# Nanobody mutations against a Gemmatimonadaceae ubiquitin-like domain

The target was a ubiquitin-like domain-containing protein from a Gemmatimonadaceae bacterium.

Target sequence: MTSIPFVQSLRTTRDVIRVGDANGAALYVRVEVPDVWDVVRVAASPDASVQSVKSAALAELVPGAEERAWVIKLRGFEVLDESRSLTQAGAVNGTIFLLTHRRRRAVK

Starting nanobody, numbered sequentially along the chain: QVQLQESGGGLVQAGGSLRLSCAASGYTVSDFSNGWYRQAPGKEREFVAAIFDDGQIHYADSVKGRFTISRDNAKNTVYLQMNSLKPEDTAVYYCAAREPSRSRPGYWGQGTQVTVSS

Predicted structure:
Amino acid sequence: MTSIPFVQSLRTTRDVIRVGDANGAALYVRVEVPDVWDVVRVAASPDASVQSVKSAALAELVPGAEERAWVIKLRGFEVLDESRSLTQAGAVNGTIFLLTHRRRRAVK
Amino acid sequence: QVQLQESGGGLVQAGGSLRLSCAASGYTVSDFSNGWYRQAPGKEREFVAAIFDDGQIHYADSVKGRFTISRDNAKNTVYLQMNSLKPEDTAVYYCAAREPSRSRPGYWGQGTQVTVSS
Repeated sequence: MTSIPFVQSLRTTRDVIRVGDANGAALYVRVEVPDVWDVVRVAASPDASVQSVKSAALAELVPGAEERAWVIKLRGFEVLDESRSLTQAGAVNGTIFLLTHRRRRAVK
Repeated sequence: QVQLQESGGGLVQAGGSLRLSCAASGYTVSDFSNGWYRQAPGKEREFVAAIFDDGQIHYADSVKGRFTISRDNAKNTVYLQMNSLKPEDTAVYYCAAREPSRSRPGYWGQGTQVTVSS
């Protein structure tokens, strides 16, 4: 990264990321990634897995991330089985997922 | 012009409580996503809590059950009620705001110091 600060790197025109087969009805969800102070909007088939949405968000916002080090949450709870579809996990249109890095301990 | 002004920080004993305020101008708090972040000396800024434009709330695991984020639309103010404070909560606390569909919080306050003594 050159001398461009975090604020100047904000992308206010980022397109919606498409996940799964978009020929049918899509769920529009957001993935908030507080660790980088960013968000992506995702248009996903309802049958798309939570893992595919997580992967798409990490690819966009945290390229090179080791996915198992990241936790995706819905309504405050970790989605333990990321292979579940968005609908099976309880996502609806407008759902906000939180995607965070596993916390390091504050004290050793 | 969007401005955020934090207040309510200070020194408190472990187990105590503080309420932080973030007075906002230049935007309506209910139209944006609003959050609290903190930074301890020598550490990276970390997420604490957010209230999104649709009213959904999220907390970092380290504060869940102890901290409560809220907003008062009439006062255009976002709050962070901090209970059961621990020395590990010592940090400068920043409020942040972001348009709901845009990348990253675009606006930050100046920060308010919270110091929790044992």

All structures came from a model, and the effects on binding were predicted from those interfaces rather than measured.

## The CDR loops facing target E32 and D38

Round 1 tested S33V in CDR1, where the binder's serine had no lasting contact with the target. The mutation was predicted to destabilize the complex severely, and the starting design remained the parent. The variant could not be placed reliably on the target. The contacts did not explain this, though a branched, nonpolar side chain may fit poorly here.

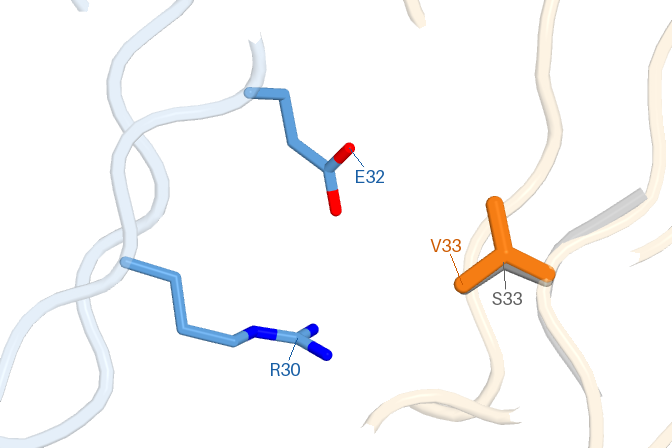
S33V on the parent's pose near target R30 and E32, with the old side chain gray, the new one orange and target residues blue. In every panel, a dashed line is a polar contact in that particular model; the text counts only contacts that most of the models share.

Round 2 combined D54T in CDR2 with R104E in CDR3. The aspartate had only grazed target G94 and I96, while the arginine had held target D38 through a salt bridge, packing and a backbone hydrogen bond. This variant was a far poorer predicted binder and was dropped. No dependable binding mode emerged. Repulsion between the new glutamate and target D38 was a likely cause, but neither mutation was tested alone.

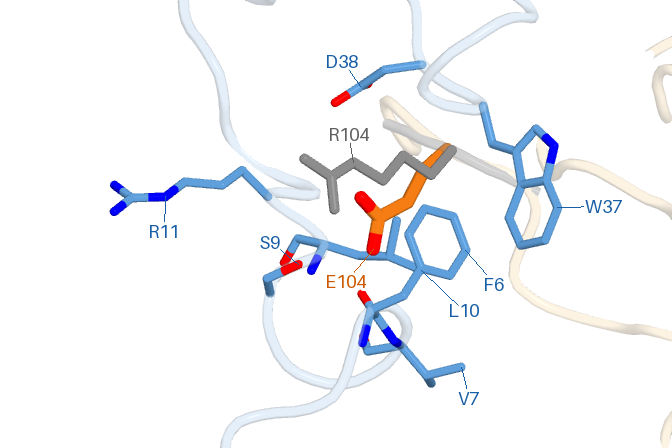
R104E overlaid on the parent's pose, with target residues including R11, W37 and D38.

In round 3, S103G removed a CDR3 serine that had hydrogen-bonded to target R14 and D38. The modelled interaction got stronger, and the variant became the parent. The glycine only brushed target D38 and V39, but the binder shifted and its S33 gained a hydrogen bond to target E32. Glycine's backbone freedom may have let the loop settle in a way that outweighed the lost bonds.

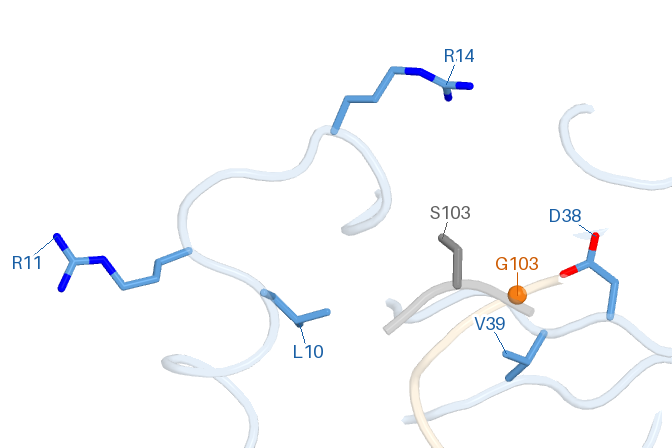
S103G with target L10, R11, R14, D38 and V39.

Round 4 tried R98Q in CDR3. The arginine had formed a salt bridge with target E32 and lain against target W37, D38 and V39. The change was predicted to be very harmful, so the parent stayed. The model found no convincing arrangement for the complex, plausibly because glutamine is shorter and lacks the charge to pair with the target's glutamate.

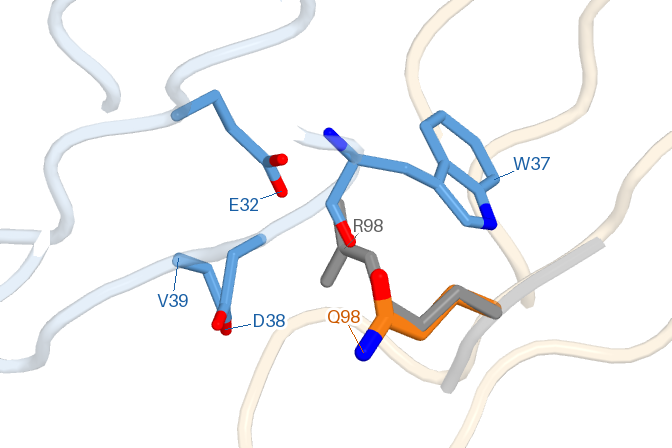
R98Q on the parent's pose, beside target E32, W37, D38 and V39.

Round 5 introduced F52E, replacing a CDR2 ring that had rested on target E32 and L98. The variant was expected to be a much weaker binder and was set aside. Its position on the target was uncertain. Glutamate probably gave up the ring's packing while bringing a negative charge close to target E32.

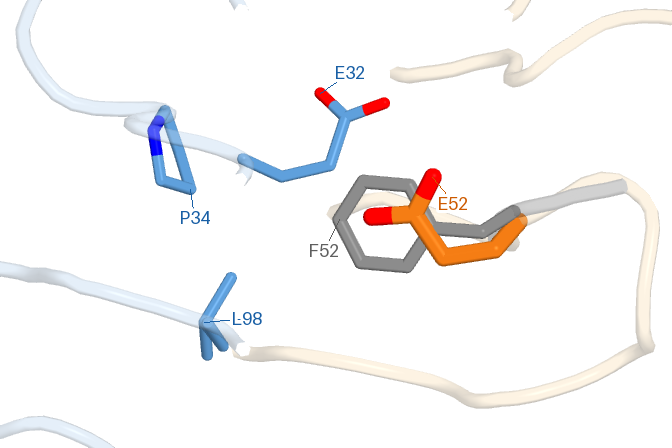
F52E superimposed on the parent's pose, with target E32, P34 and L98.

## Around target W37, K73 and L98

Round 6 made G35S at the end of CDR1, where the glycine had lightly contacted target W37. The modelled interaction weakened, and the glycine was kept. Serine made no more contact with the tryptophan, while the binder moved and its R104 lost its hold on target D38. The site seemed to have little room for a side chain.

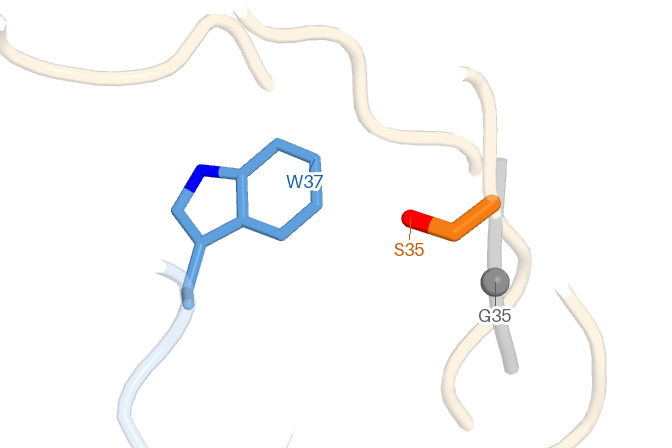
G35S next to target W37.

In round 7, H58E replaced a CDR2 histidine that had leaned on target L98. The mutation was predicted to stabilize the complex greatly and was carried forward. In a shifted pose, the glutamate formed a salt bridge with target K73 and lay along target L98 and T100. It probably suited this spot because its carbon chain could pack while its charged tip reached the lysine.

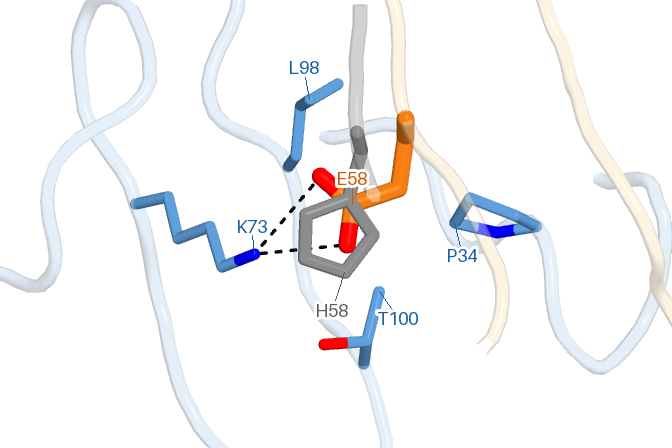
H58E with target P34, K73, L98 and T100.

Round 8 paired F52Y with A97G. The phenylalanine had sat against target E32 and L98, and the CDR3 alanine had just skimmed target W37. The pair gave a better predicted binder, which became the parent.

Both positions kept much the same contacts, and the gains came elsewhere as the pose adjusted. Binder R45, in the framework, met target P5 and hydrogen-bonded to target Q8, while binder R104 bonded to the backbone of target F6. The improvement may have come from this reseating, but it could not be assigned to either mutation.

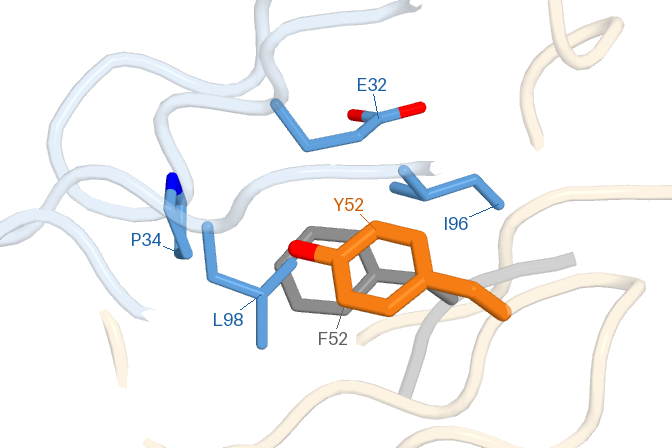
F52Y with target E32, P34, I96 and L98.

## Facing target R30 and R41

Round 9 tested P100L in CDR3, where the proline's backbone had hydrogen-bonded to target R30. The modelled interaction became much weaker, and the parent was retained. Leucine made only glancing contact with that arginine. The binder also shifted, losing the bond from its S33 to target E32 and the contacts of its R45 with target P5 and Q8. Proline's rigid ring may have been holding the loop in shape.

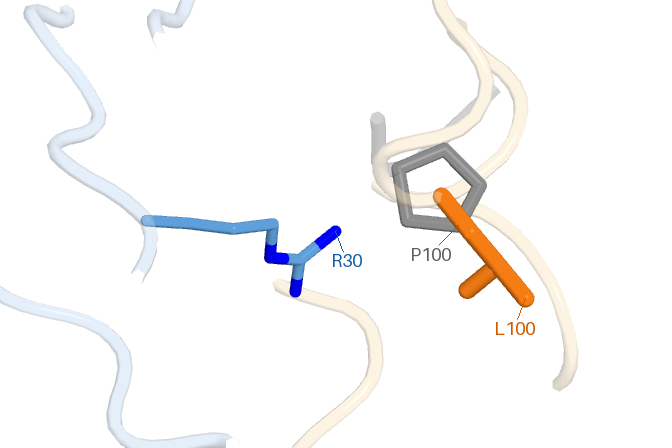
P100L beside target R30.

In round 10, D53K reversed the charge of a CDR2 aspartate that had formed a salt bridge with target R30. This was predicted to destabilize the complex heavily and was not kept. No trustworthy binding mode was found, consistent with an attraction to the arginine turning into repulsion.

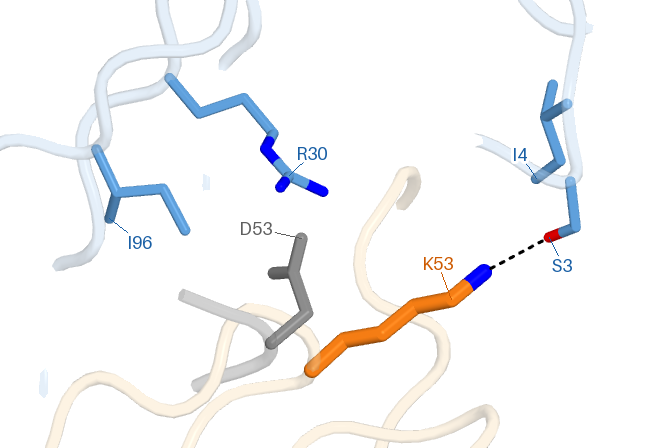
D53K with target S3, I4, R30 and I96.

Round 11 tried S101D, at a CDR3 serine that had rested against target R41. The mutation was predicted to be harmless but no real help, so the parent stayed. Aspartate touched the same arginine without forming a salt bridge, a reminder that nearby opposite charges need not pair. Binder R45 lost its contacts with target P5 and Q8, and binder R104 its bond to target F6, suggesting that these were not essential.

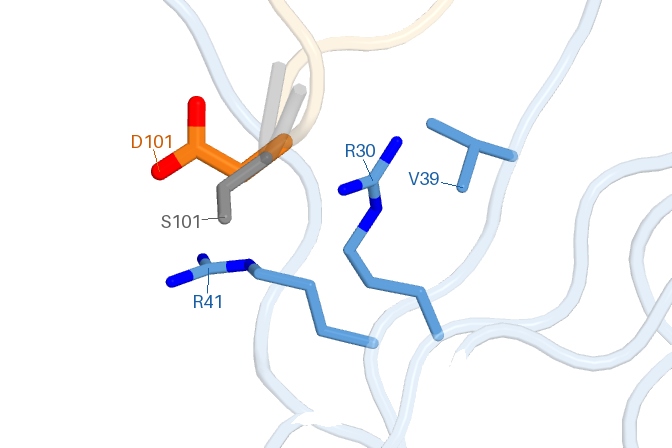
S101D with target R30, V39 and R41.

Round 12 put P100A at the proline whose backbone had bonded to target R30. The variant was a far poorer predicted binder and was discarded. Alanine only grazed target R30 and V39, binder D53 came near the like-charged target E32, and the S33 and R45 contacts lost in round 9 disappeared again. With both a small and a large replacement faring badly, proline's backbone constraint seemed to matter more than its size.

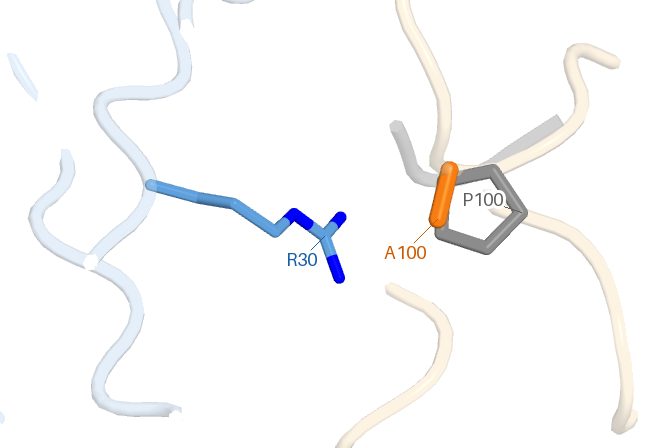
P100A next to target R30.

## Beside target W37 and D38

Round 13 placed G35W where the glycine had been in slight contact with target W37. The change was predicted to be very harmful and was left behind. The new ring did pack against the target's tryptophan, and binder Y37, R45 and W108 gained contacts with target P34 or F6. However, the pose moved, and binder S33 and R45 lost their hydrogen bonds. The added bulk probably pushed the binder out of a better fit.

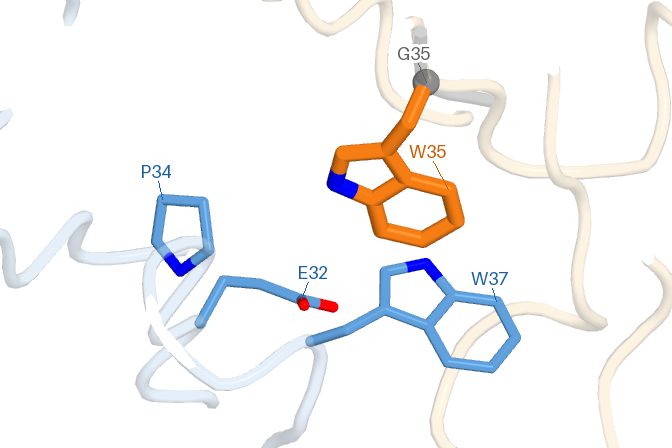
G35W with target E32, P34 and W37.

Round 14 tried G35F at the same glycine beside target W37. The modelled interaction was much weaker, and the parent was unchanged. Phenylalanine only brushed target E32. The displaced binder picked up contacts with target P34, G76 and I96, but lost those of its S33 and R45 with target E32, P5 and Q8. Crowding was again the likely cause.

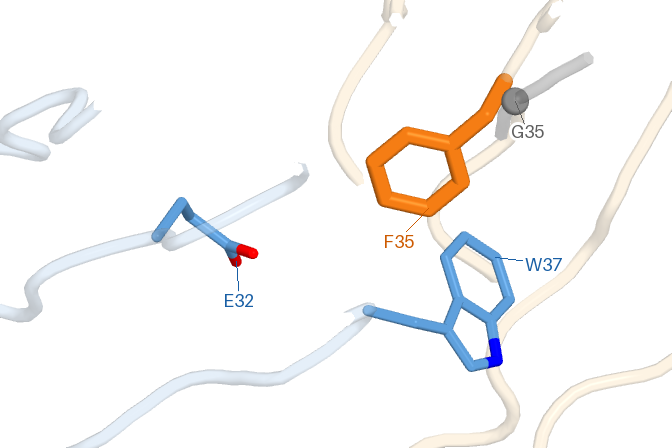
G35F with target E32 and W37.

Round 15 made G103Q+R104P in CDR3. The glycine had lightly met target R11, D38 and V39. The arginine had stretched across target F6, V7, S9, R11 and W37, bonding to the backbone of F6 and S9 and forming a salt bridge with target D38.

The variant was expected to be a much weaker binder and was dropped. Glutamine just reached target T12, proline scarcely met target D38, and binder S33 and R45 lost contacts too. Removing the arginine's network was a plausible cause, though either mutation could also have stiffened the loop.

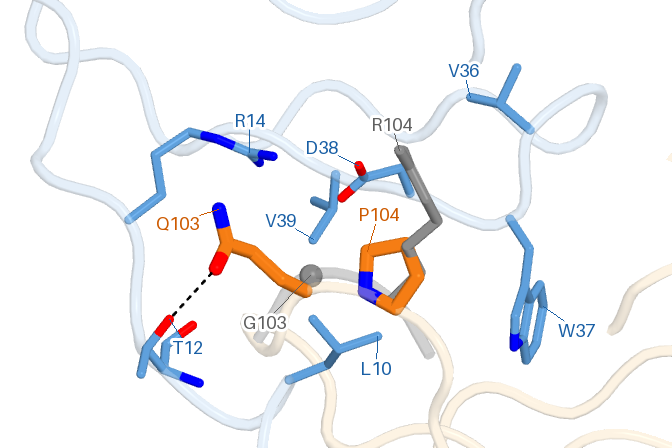
G103Q+R104P with target residues including T12, W37, D38 and V39.

## The target's I96–L98 strand and W37 surface

In round 16, Y52R replaced the CDR2 ring lying on target E32 and L98. The mutation was predicted to destabilize the complex strongly, so tyrosine stayed. The variant could not be positioned with confidence, even though arginine might in principle have paired with target E32. Together with round 5, this suggested that the site needed aromatic packing rather than either charge.

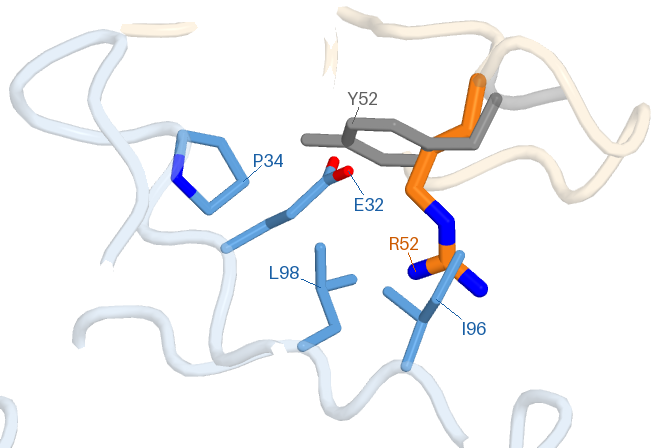
Y52R with target E32, P34, I96 and L98.

Round 17 combined D54E+Q56T in CDR2. The aspartate had contacted target I96, and the glutamine had bonded to that residue's backbone while resting on target L98. The result was a far poorer predicted binder and was not adopted.

Glutamate kept the I96 contact, but threonine only skimmed that residue. The shifted pose gained contacts, including a salt bridge from binder D61 to target K73, while binder S33 and R45 lost hydrogen bonds. Threonine may have been too short to replace glutamine, although its effect was not isolated.

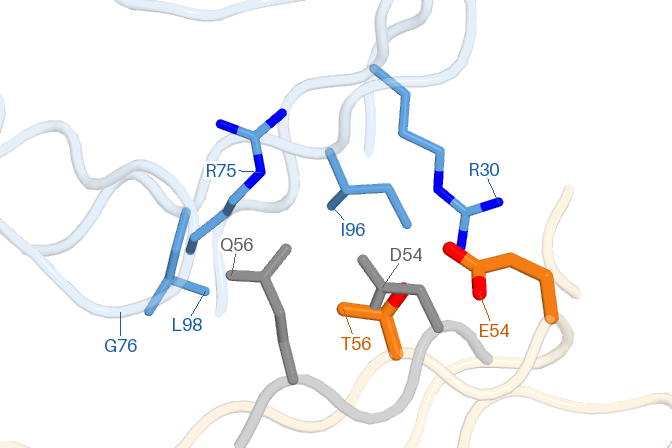
D54E+Q56T with target R30, R75, G76, I96 and L98.

Round 18 tested P105H. This CDR3 proline had nestled against target Q8 and L10, with a backbone hydrogen bond to target W37. The modelled interaction weakened sharply, and the parent was kept. Histidine made no lasting contact, and the binder moved so that its R104 paired with target E60, outside the original site. Proline probably supplied both a close fit and the loop's shape.

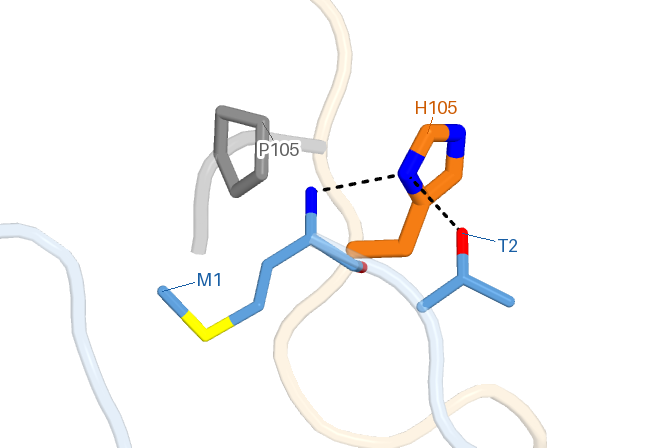
P105H with target M1 and T2, the parent binder overlaid on the new pose.

Round 19 tried G35A, adding a methyl group to the glycine that had grazed target W37. The mutation was predicted to be harmful and was not kept. Alanine packed against the tryptophan, but binder R45 lost target P5 and Q8. Alanine and serine both cost less than the aromatic replacements, which fitted a tight space best left to glycine.

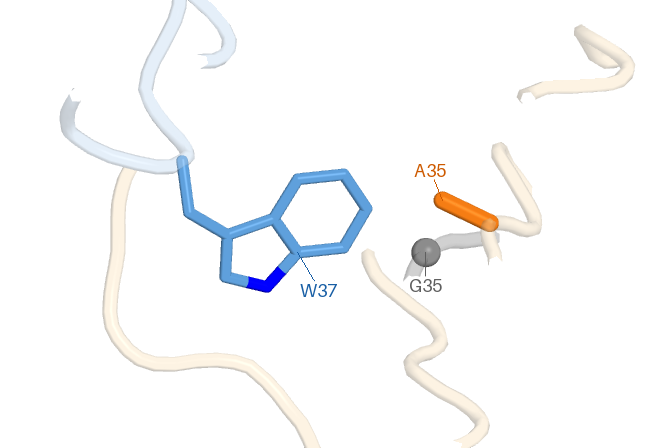
G35A next to target W37.

## The interface as a whole

The best design came from round 8 and carried F52Y+H58E+A97G+S103G. It was a far better predicted binder than the start, with a confidently modelled interface.

Final sequence: QVQLQESGGGLVQAGGSLRLSCAASGYTVSDFSNGWYRQAPGKEREFVAAIYDDGQIEYADSVKGRFTISRDNAKNTVYLQMNSLKPEDTAVYYCAGREPSRGRPGYWGQGTQVTVSS

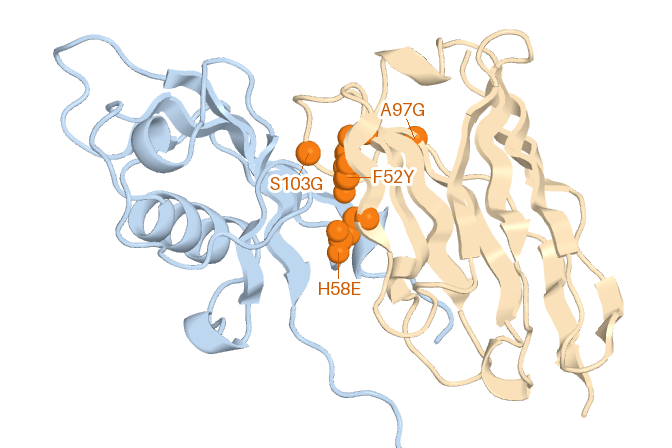
The final complex, with the target pale blue, the binder pale orange and side chains that differ from the start shown as orange spheres.

The predictions favored a binder that matched the target's charges: D53 against target R30, R98 against target E32, and E58 against target K73, the last being the only single mutation with a large gain. Binder R104 paired with target D38 and spanned the neighboring surface, though it was changed only alongside other residues.

They also favored an aromatic ring at binder position 52, over target E32 and L98, and a small polar serine at 33, beside target E32. Binder Y37, A96, R98 and W108 surrounded target W37, where position 35 did best as glycine. In CDR3, the model preferred proline at 100 and 105 and glycine at 103.

The changes to avoid, by these predictions, were removing or reversing the paired charges, putting a charge at binder position 52, replacing those prolines, and adding bulk at 35. New contacts often failed to help when they came with a displaced binder.